# Shaping a minibinder against a DUF2513 protein

The target was a DUF2513 domain-containing protein from Bacillota. Its modelled binding site comprised two strands, the short loop joining them, and a neighbouring loop that led into a helix.

Target sequence: MKLNQDCVRDALLAIEDIGTINNRLSLSDLLNTDFCKKYDINNLGYTVSKLLEAGFINASTINSLGGKGFIIRSITWDGHQFLDNIRDKDIWDKTKSIISKVSSVSLPILSDVAKNVLLQKLGLD

Starting binder, a helical design of 65 residues: NLYEESAAAFQLHYKVVEELKALPKNTDDAIDELVEITNEASKTGDYEGAMRKMLEVLERAKAAQ

The two are predicted to dock like this:
Amino acid sequence: MKLNQDCVRDALLAIEDIGTINNRLSLSDLLNTDFCKKYDINNLGYTVSKLLEAGFINASTINSLGGKGFIIRSITWDGHQFLDNIRDKDIWDKTKSIISKVSSVSLPILSDVAKNVLLQKLGLD
Amino acid sequence: NLYEESAAAFQLHYKVVEELKALPKNTDDAIDELVEITNEASKTGDYEGAMRKMLEVLERAKAAQ
């Protein structure tokens, strides 16, 4: 399954929007948000798994024979930095444009590209 | 069959989490215990035992309110 970059951004926005200081969020909680209701649960679950692997969220996995569930606790420091870099739509659209030159990128590379786009816009690189 | 038992345990897990989140006092430790119970069942295949333990966790959390 290929990573959906918009789903990555929307999932983080949803966690931020409905999160509290003591989060225990499920995929169903995210799917009920305006950010994520457009995604199917398999694509959202894949996105959340990659966010966890990349260290952008803290979550517990719940394993079954039919797949994985999640209990999402928080966005990490690195996850917040990434989200803040891609929150601006112009930064996000430019980031997607750059990575569209290759077939796929990992979340760490996506994050590095977004950071560079932001720095260039600010004149700091 | 084992797939049906796993699906039933998964459904019960989320139902119990919803009930725990609805209780007035904090139940984060109980929710964390449910994760351990469900993941142990995925290793052993004992989904019926796991579901019993999930209900025991819920009853203990209700009694602690």
């Amino acid at each position: 399954m290929k990573l959906n970059q918009d789903c990555v951004r929307d999932a983080l926005l949803a966690i931020e929007d409905i999160g509290t200081i003591n989060n225990r969020l499920s995929l169903s909680d995210l799917l009920n948000t305006d950010f994520c209701k457009k995604y199917d649960i398999n694509n959202l679950g894949y996105t959340v798994s990659k966010l966890l692997e990349a260290g952008f969220i803290n979550a517990s996995t719940i394993n079954s024979l039919g797949g994985k569930g999640f209990i999402i606790r928080s966005i990490t420091w690195d996850g917040h930095q990434f989200l803040d870099n891609i929150r601006d739509k112009d930064i996000w659209d430019k980031t997607k444009s750059i990575i569209s030159k290759v077939s796929s990128v990992s979340l760490p590379i996506l994050s590095d590209v977004a950071k560079n786009v932001l720095l260039q816009k600010l004149g700091l690189d | 069959n084992l797939y049906e038992e796993s699906a039933a345990a998964f459904q019960l897990h989320y139902k119990v989490v919803e009930e725990l989140k609805a209780l007035p006092k904090n139940t984060d430790d109980a929710i964390d215990e449910l994760v351990e119970i469900t993941n142990e069942a995925s290793k052993t295949g004992d989904y019926e035992g796991a579901m019993r333990k999930m209900l025991e966790v819920l009853e203990r959390a209700k009694a602690a309110q």

All structures and outcomes here were computed rather than measured, so every effect on binding is a prediction.

## Helices 1 and 2 of the binder

In round 1, the predicted affinity conferred by S42N trailed that of the running best, the starting design. The mutation replaced a hydroxyl on helix 2 with a larger amide, but neither design had a reliable pose to explain the loss.

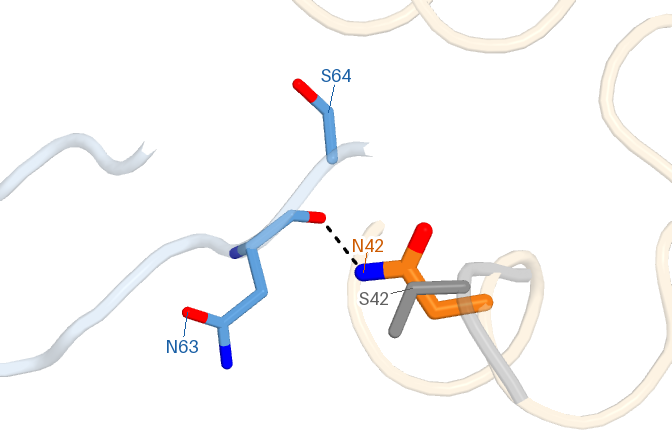
S42N near target Asn63 and Ser64, with the old side chain gray, the new one orange and target residues blue. In every panel, a dashed line is a polar contact in that particular model; the description keeps to bonds found in a majority of the models.

When L2I was introduced in round 2, the computed verdict for binding was essentially no change. This exchange of hydrophobic isomers at the start of helix 1 left the pose uncertain and was not kept.

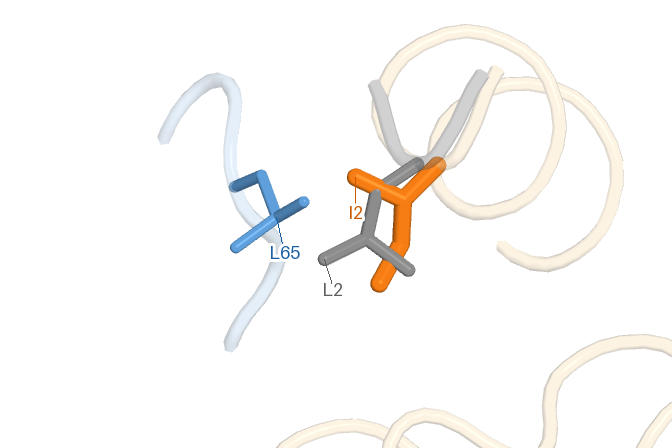
L2I near target Leu65.

In round 3, K21H made the binder inferior to the running best in predicted binding. A long, positive side chain on helix 1 became a mostly neutral ring, with no trustworthy contacts to interpret.

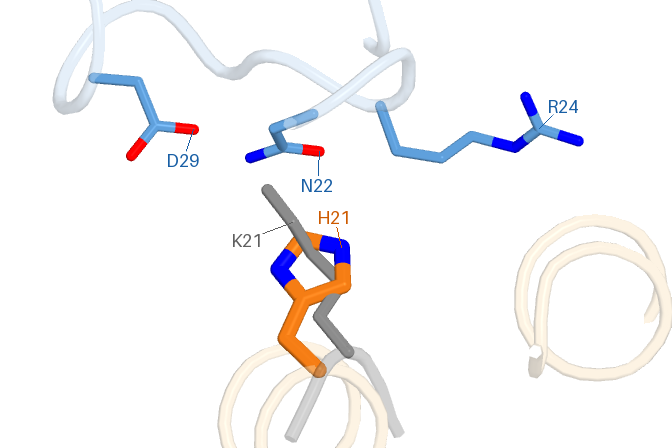
K21H near target Asn22, Arg24 and Asp29.

The modelled affinity conferred by Y14Q in round 4 exceeded that of the running best, and the mutation was carried forward. The binder now adopted a defined pose, yet its Gln14, on helix 1, made no consistent target contact. Removing tyrosine may have relieved a poor fit.

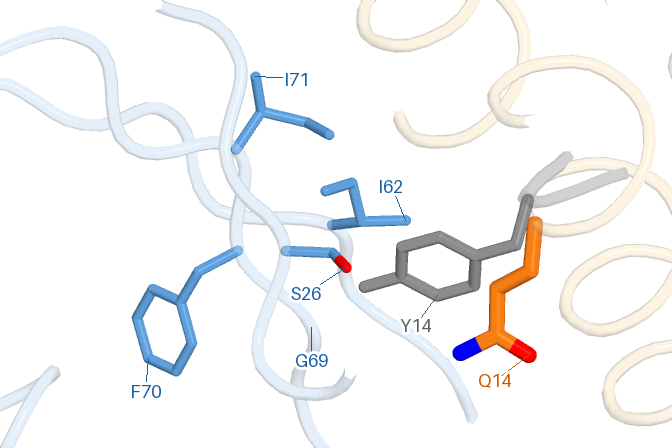
Y14Q near target Ser26, Ile62, Gly69 and Ile71.

## The target's strands and their connecting loop

With F10L in round 5, the predicted verdict was severe impairment of binding. Binder Phe10 had rested against target Ile62, Ser64 and Gly69, and with leucine the pose became uncertain. Glycine leaves the backbone exposed, and a flat ring probably covered that surface better than a branched chain.

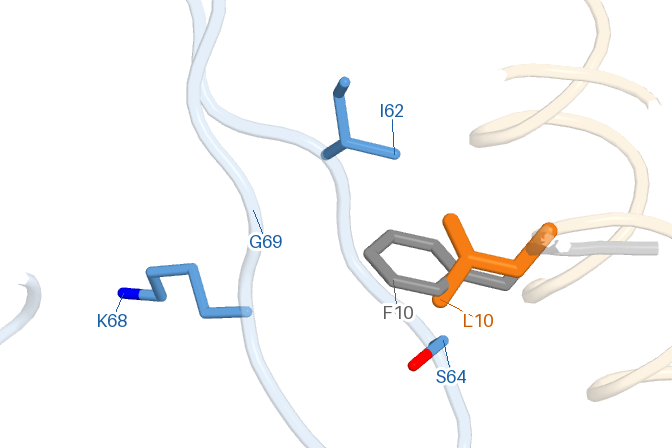
F10L near target Ile62, Ser64 and Gly69.

In round 6, H13Y made the binder far inferior to the running best in modelled binding. Binder His13, one helical turn along, had leaned on target Ile62, whereas the variant had no dependable placement. Tyrosine's hydroxyl may have been hard to accommodate beside this hydrophobic residue.

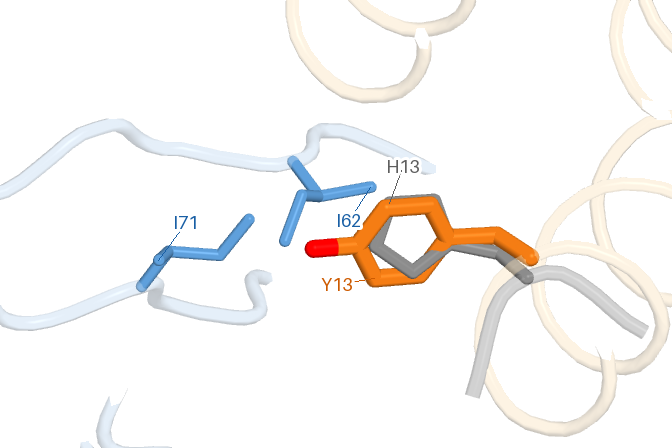
H13Y near target Ile62 and Ile71.

The expected affinity with Y47V, in round 7, fell far below that of the running best. Tyr47, on binder helix 3, had only grazed target Leu65, which hardly explained the loss of a clear pose. The ring may have supported the binder's own fold.

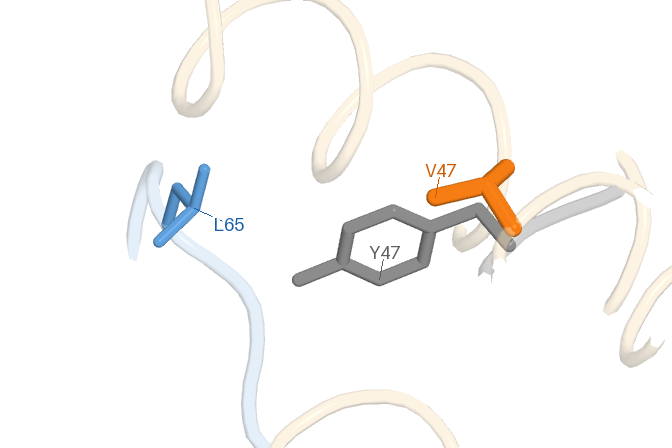
Y47V laid onto the earlier design's pose, near target Leu65.

## Helix 2 against the strand backbone and the arginines

When N39D was introduced in round 8, the computed verdict was much weaker binding. Binder Asn39 had hydrogen-bonded to the backbone of target Thr61 and Asn63, and the variant could not be placed reliably. An amide both donates and accepts hydrogen bonds, whereas aspartate only accepts, which may have broken the pairing.

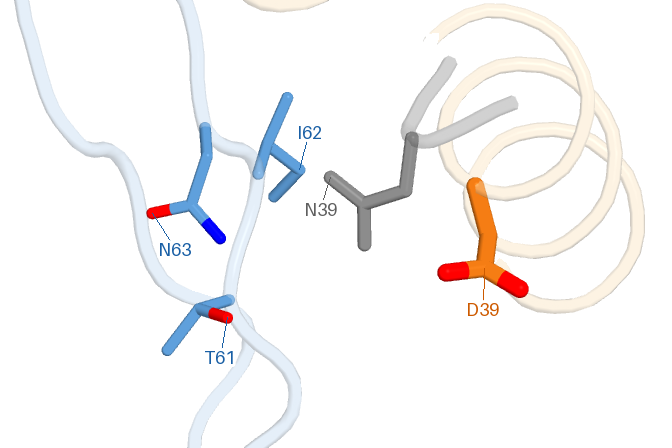
N39D near target Thr61, Ile62 and Asn63.

In round 9, D32V left the binder far behind the running best in predicted binding. Binder Asp32 had formed salt bridges with target Arg24 and Arg73. Valine offered these positive groups no partner, a likely reason the pose became unsettled.

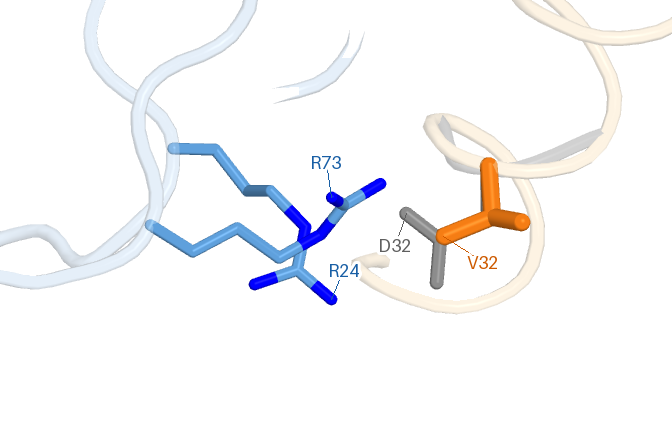
D32V laid onto the earlier design's pose, near target Arg24 and Arg73.

The modelled affinity conferred by N39Q in round 10 trailed that of the running best, and the pose was again uncertain. Glutamine preserved the amide, but its extra methylene probably misaligned it with the backbone of target Thr61 and Asn63.

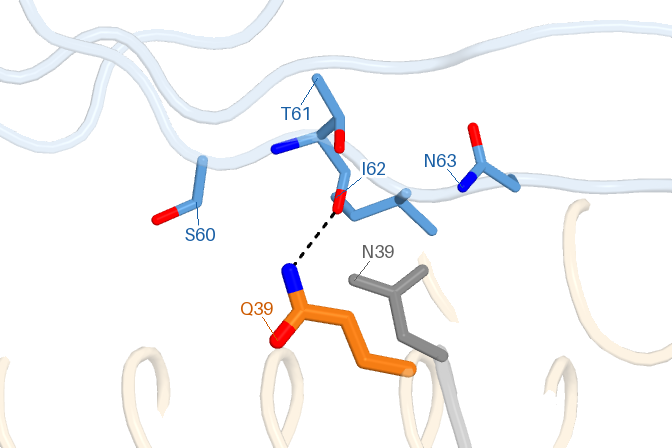
N39Q near target Ser60, Thr61 and Asn63.

For I31L in round 11, the predicted verdict was a large impairment of binding. Binder Ile31 had nestled against target Arg24 and Ile71, while leucine gave no convincing pose. The two are similarly hydrophobic, so the position of the branch seemed to matter.

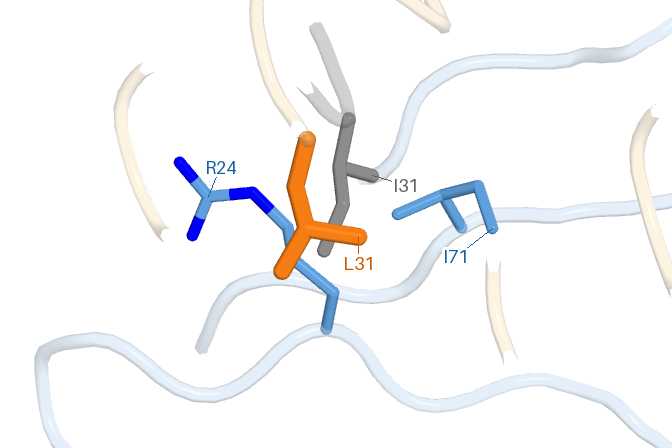
I31L near target Arg24 and Ile71.

In round 12, N39E made the binder far inferior to the running best in computed binding. No settled pose remained to support the bonds to target Thr61 and Asn63. Both acids fared worse than glutamine, suggesting that negative charge was unwelcome beside this backbone.

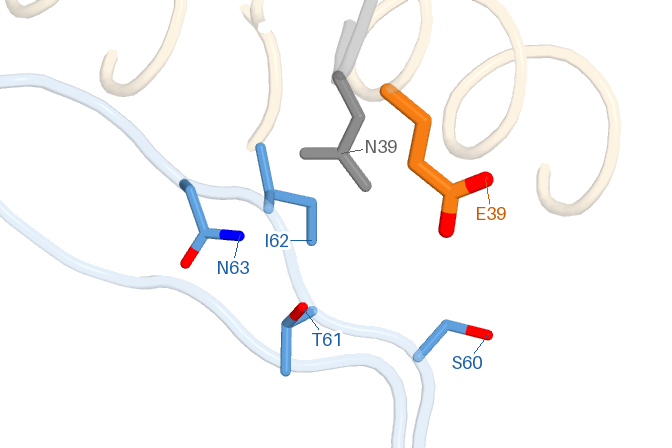
N39E near target Ser60, Thr61 and Asn63.

The predicted affinity conferred by F10D/D32N/N39Y in round 13 lagged far behind that of the running best. The binder gave up its ring on target Ile62, its charge facing the arginines and its backbone-binding amide, and its placement became unreliable. No single mutation could be assigned the blame.

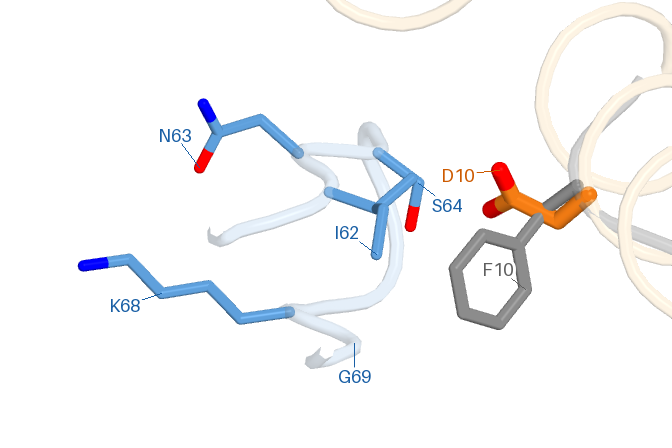
F10D laid onto the earlier design's pose, near target Ile62, Ser64 and Gly69.

## The loop around target Arg24

When K21L was introduced in round 14, the modelled verdict was a steep loss of binding. Binder Lys21 had hydrogen-bonded to the backbone of target Arg24 and formed a salt bridge with target Asp29. Leucine's side chain could do neither, which plausibly explained the lack of a firm pose.

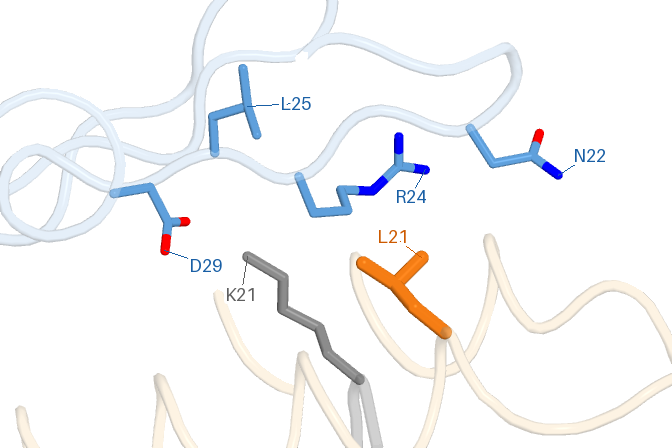
K21L near target Arg24, Leu25 and Asp29.

In round 15, H13M/D28H/S42T made the binder inferior to the running best in expected binding. Binder His13, Asp28 and Ser42 had touched target Ile62, Arg24 and Asn63, respectively. The variant's pose was unresolved, and the three effects could not be separated.

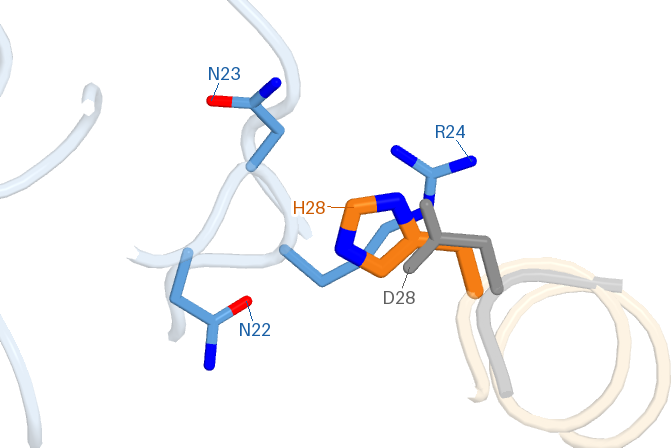
D28H near target Asn22, Asn23 and Arg24.

The predicted affinity conferred by D28N in round 16 far exceeded that of the running best, and the mutation was kept alongside Y14Q. Near the start of binder helix 2, Asn28 lay against target Arg24 just as aspartate had, while binder Asp32 lost its salt bridge to target Arg73. These contacts did not explain the gain. Possibly a neutral amide suited the loop's backbone carbonyls better than an acid did, despite the nearby arginine.

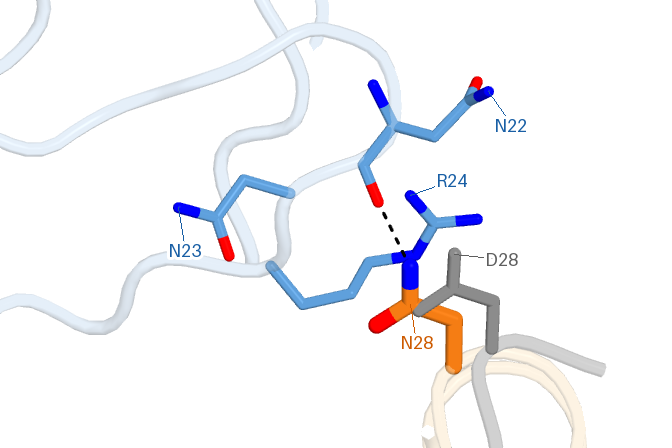
D28N near target Asn22, Asn23 and Arg24.

## Target Ile62, Ile71 and their surroundings

With H13F/Q14F/S42N in round 17, the computed verdict was a large improvement in binding, and all three mutations entered the running best. Binder Phe13 reached target Ile71 as well as Ile62. Binder Phe14 covered target Ser26, Ile62 and Gly69, where glutamine had made no lasting contact. On helix 2, Asn42 hydrogen-bonded to the backbone of target Asn63, a residue serine had merely rested against, while binder Asn39 lost both its backbone bonds.

Greater burial of the target's isoleucines was a plausible contributor, though no mutation was isolated here. Tyrosine had fared poorly at both 13 and 14, hinting that its hydroxyl was more troublesome than its ring. S42N alone had hurt the starting design, so it either depended on context or was carried by its companions.

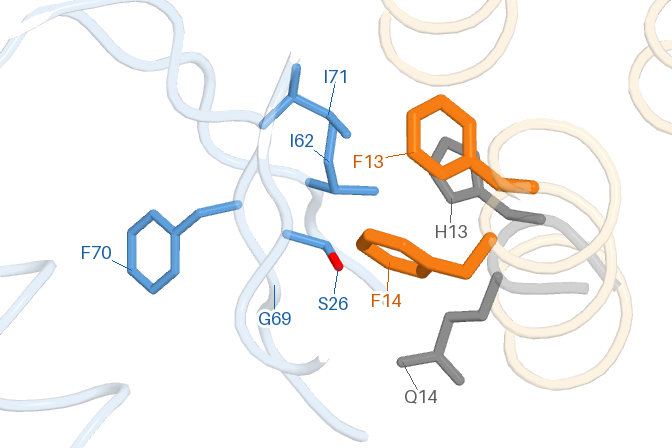
H13F/Q14F near target Ser26, Ile62, Gly69 and Ile71.

In round 18, F10Q made the binder inferior to the new running best in predicted binding. Binder Phe10 had spanned target Ile62, Ser64, Lys68 and Gly69. Glutamine hydrogen-bonded to Ser64 and the Ile62 backbone but packed only against Ser64. The new bonds apparently did not repay the loss of broad coverage.

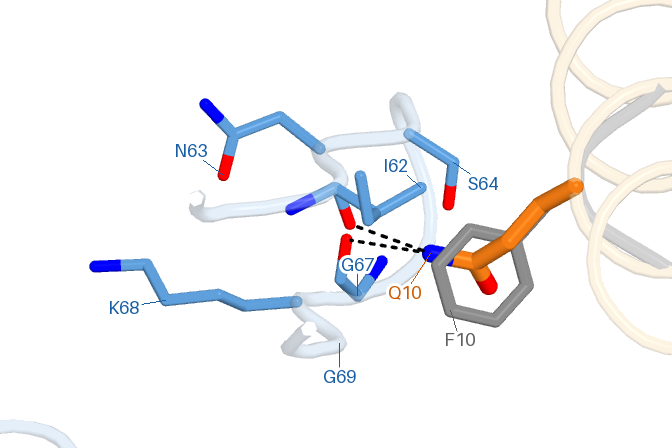
F10Q near target Ile62, Ser64, Lys68 and Gly69.

The modelled affinity conferred by D32Y in round 19 fell far short of that of the running best. Binder Tyr32 traded the salt bridge with target Arg24 for a hydrogen bond and lay against both Arg24 and Arg73. Elsewhere, binder Asn28 gained a hydrogen bond to Arg24, and binder Thr38 lost contact with target Ile62. As with valine, the missing negative charge was a likely cause.

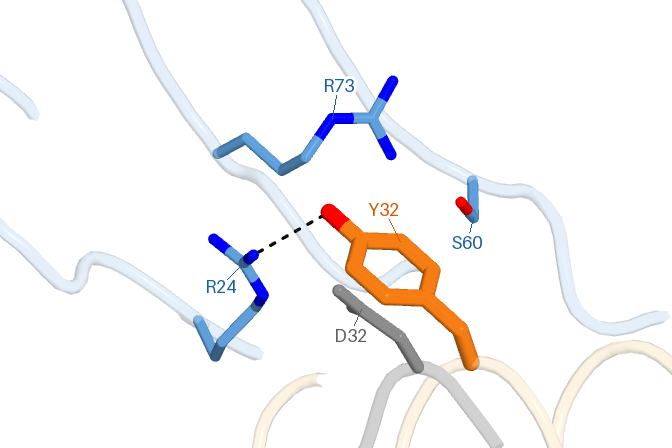
D32Y near target Arg24, Ser60 and Arg73.

## The interface as a whole

The best design overall came from round 17 and differed from the start by H13F/Y14F/D28N/S42N. It was predicted to bind far better than the starting design, with a confidently modelled interface.

Final sequence: NLYEESAAAFQLFFKVVEELKALPKNTNDAIDELVEITNEANKTGDYEGAMRKMLEVLERAKAAQ

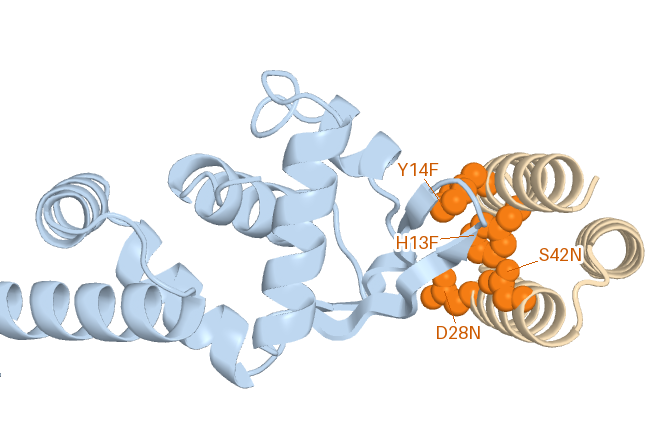
The final complex, with the target pale blue, the binder pale orange and side chains that differ from the start as orange spheres.

Over the target's strands, the predictions favored a hydrophobic face: phenylalanines at binder positions 10, 13 and 14 around target Ile62, and isoleucine at 31 against target Arg24 and Ile71. Binder Val17, Val35 and Thr38 extended this face, and binder Leu2, Tyr3 and Ser6 met target Leu65, although most of these went untested.

Around that face, the predictions favored matched polar groups: a positive Lys21 facing target Asp29 and a negative Asp32 facing target Arg24. Neutral amides sat at binder positions 28 and 42, which in the final model bonded to the backbone of target Ile21 and Asn63, respectively. Binder Asn39 and Tyr47 also appeared worth retaining, though they were tested only in an earlier design.

The predictions argued against leucine or a polar side chain at binder position 10, tyrosine at 13 or 14, acids at 28 or 39, leucine at 31, and removing the charge at 21 or 32. New hydrogen bonds did not make up for losing a well-placed ring or salt bridge.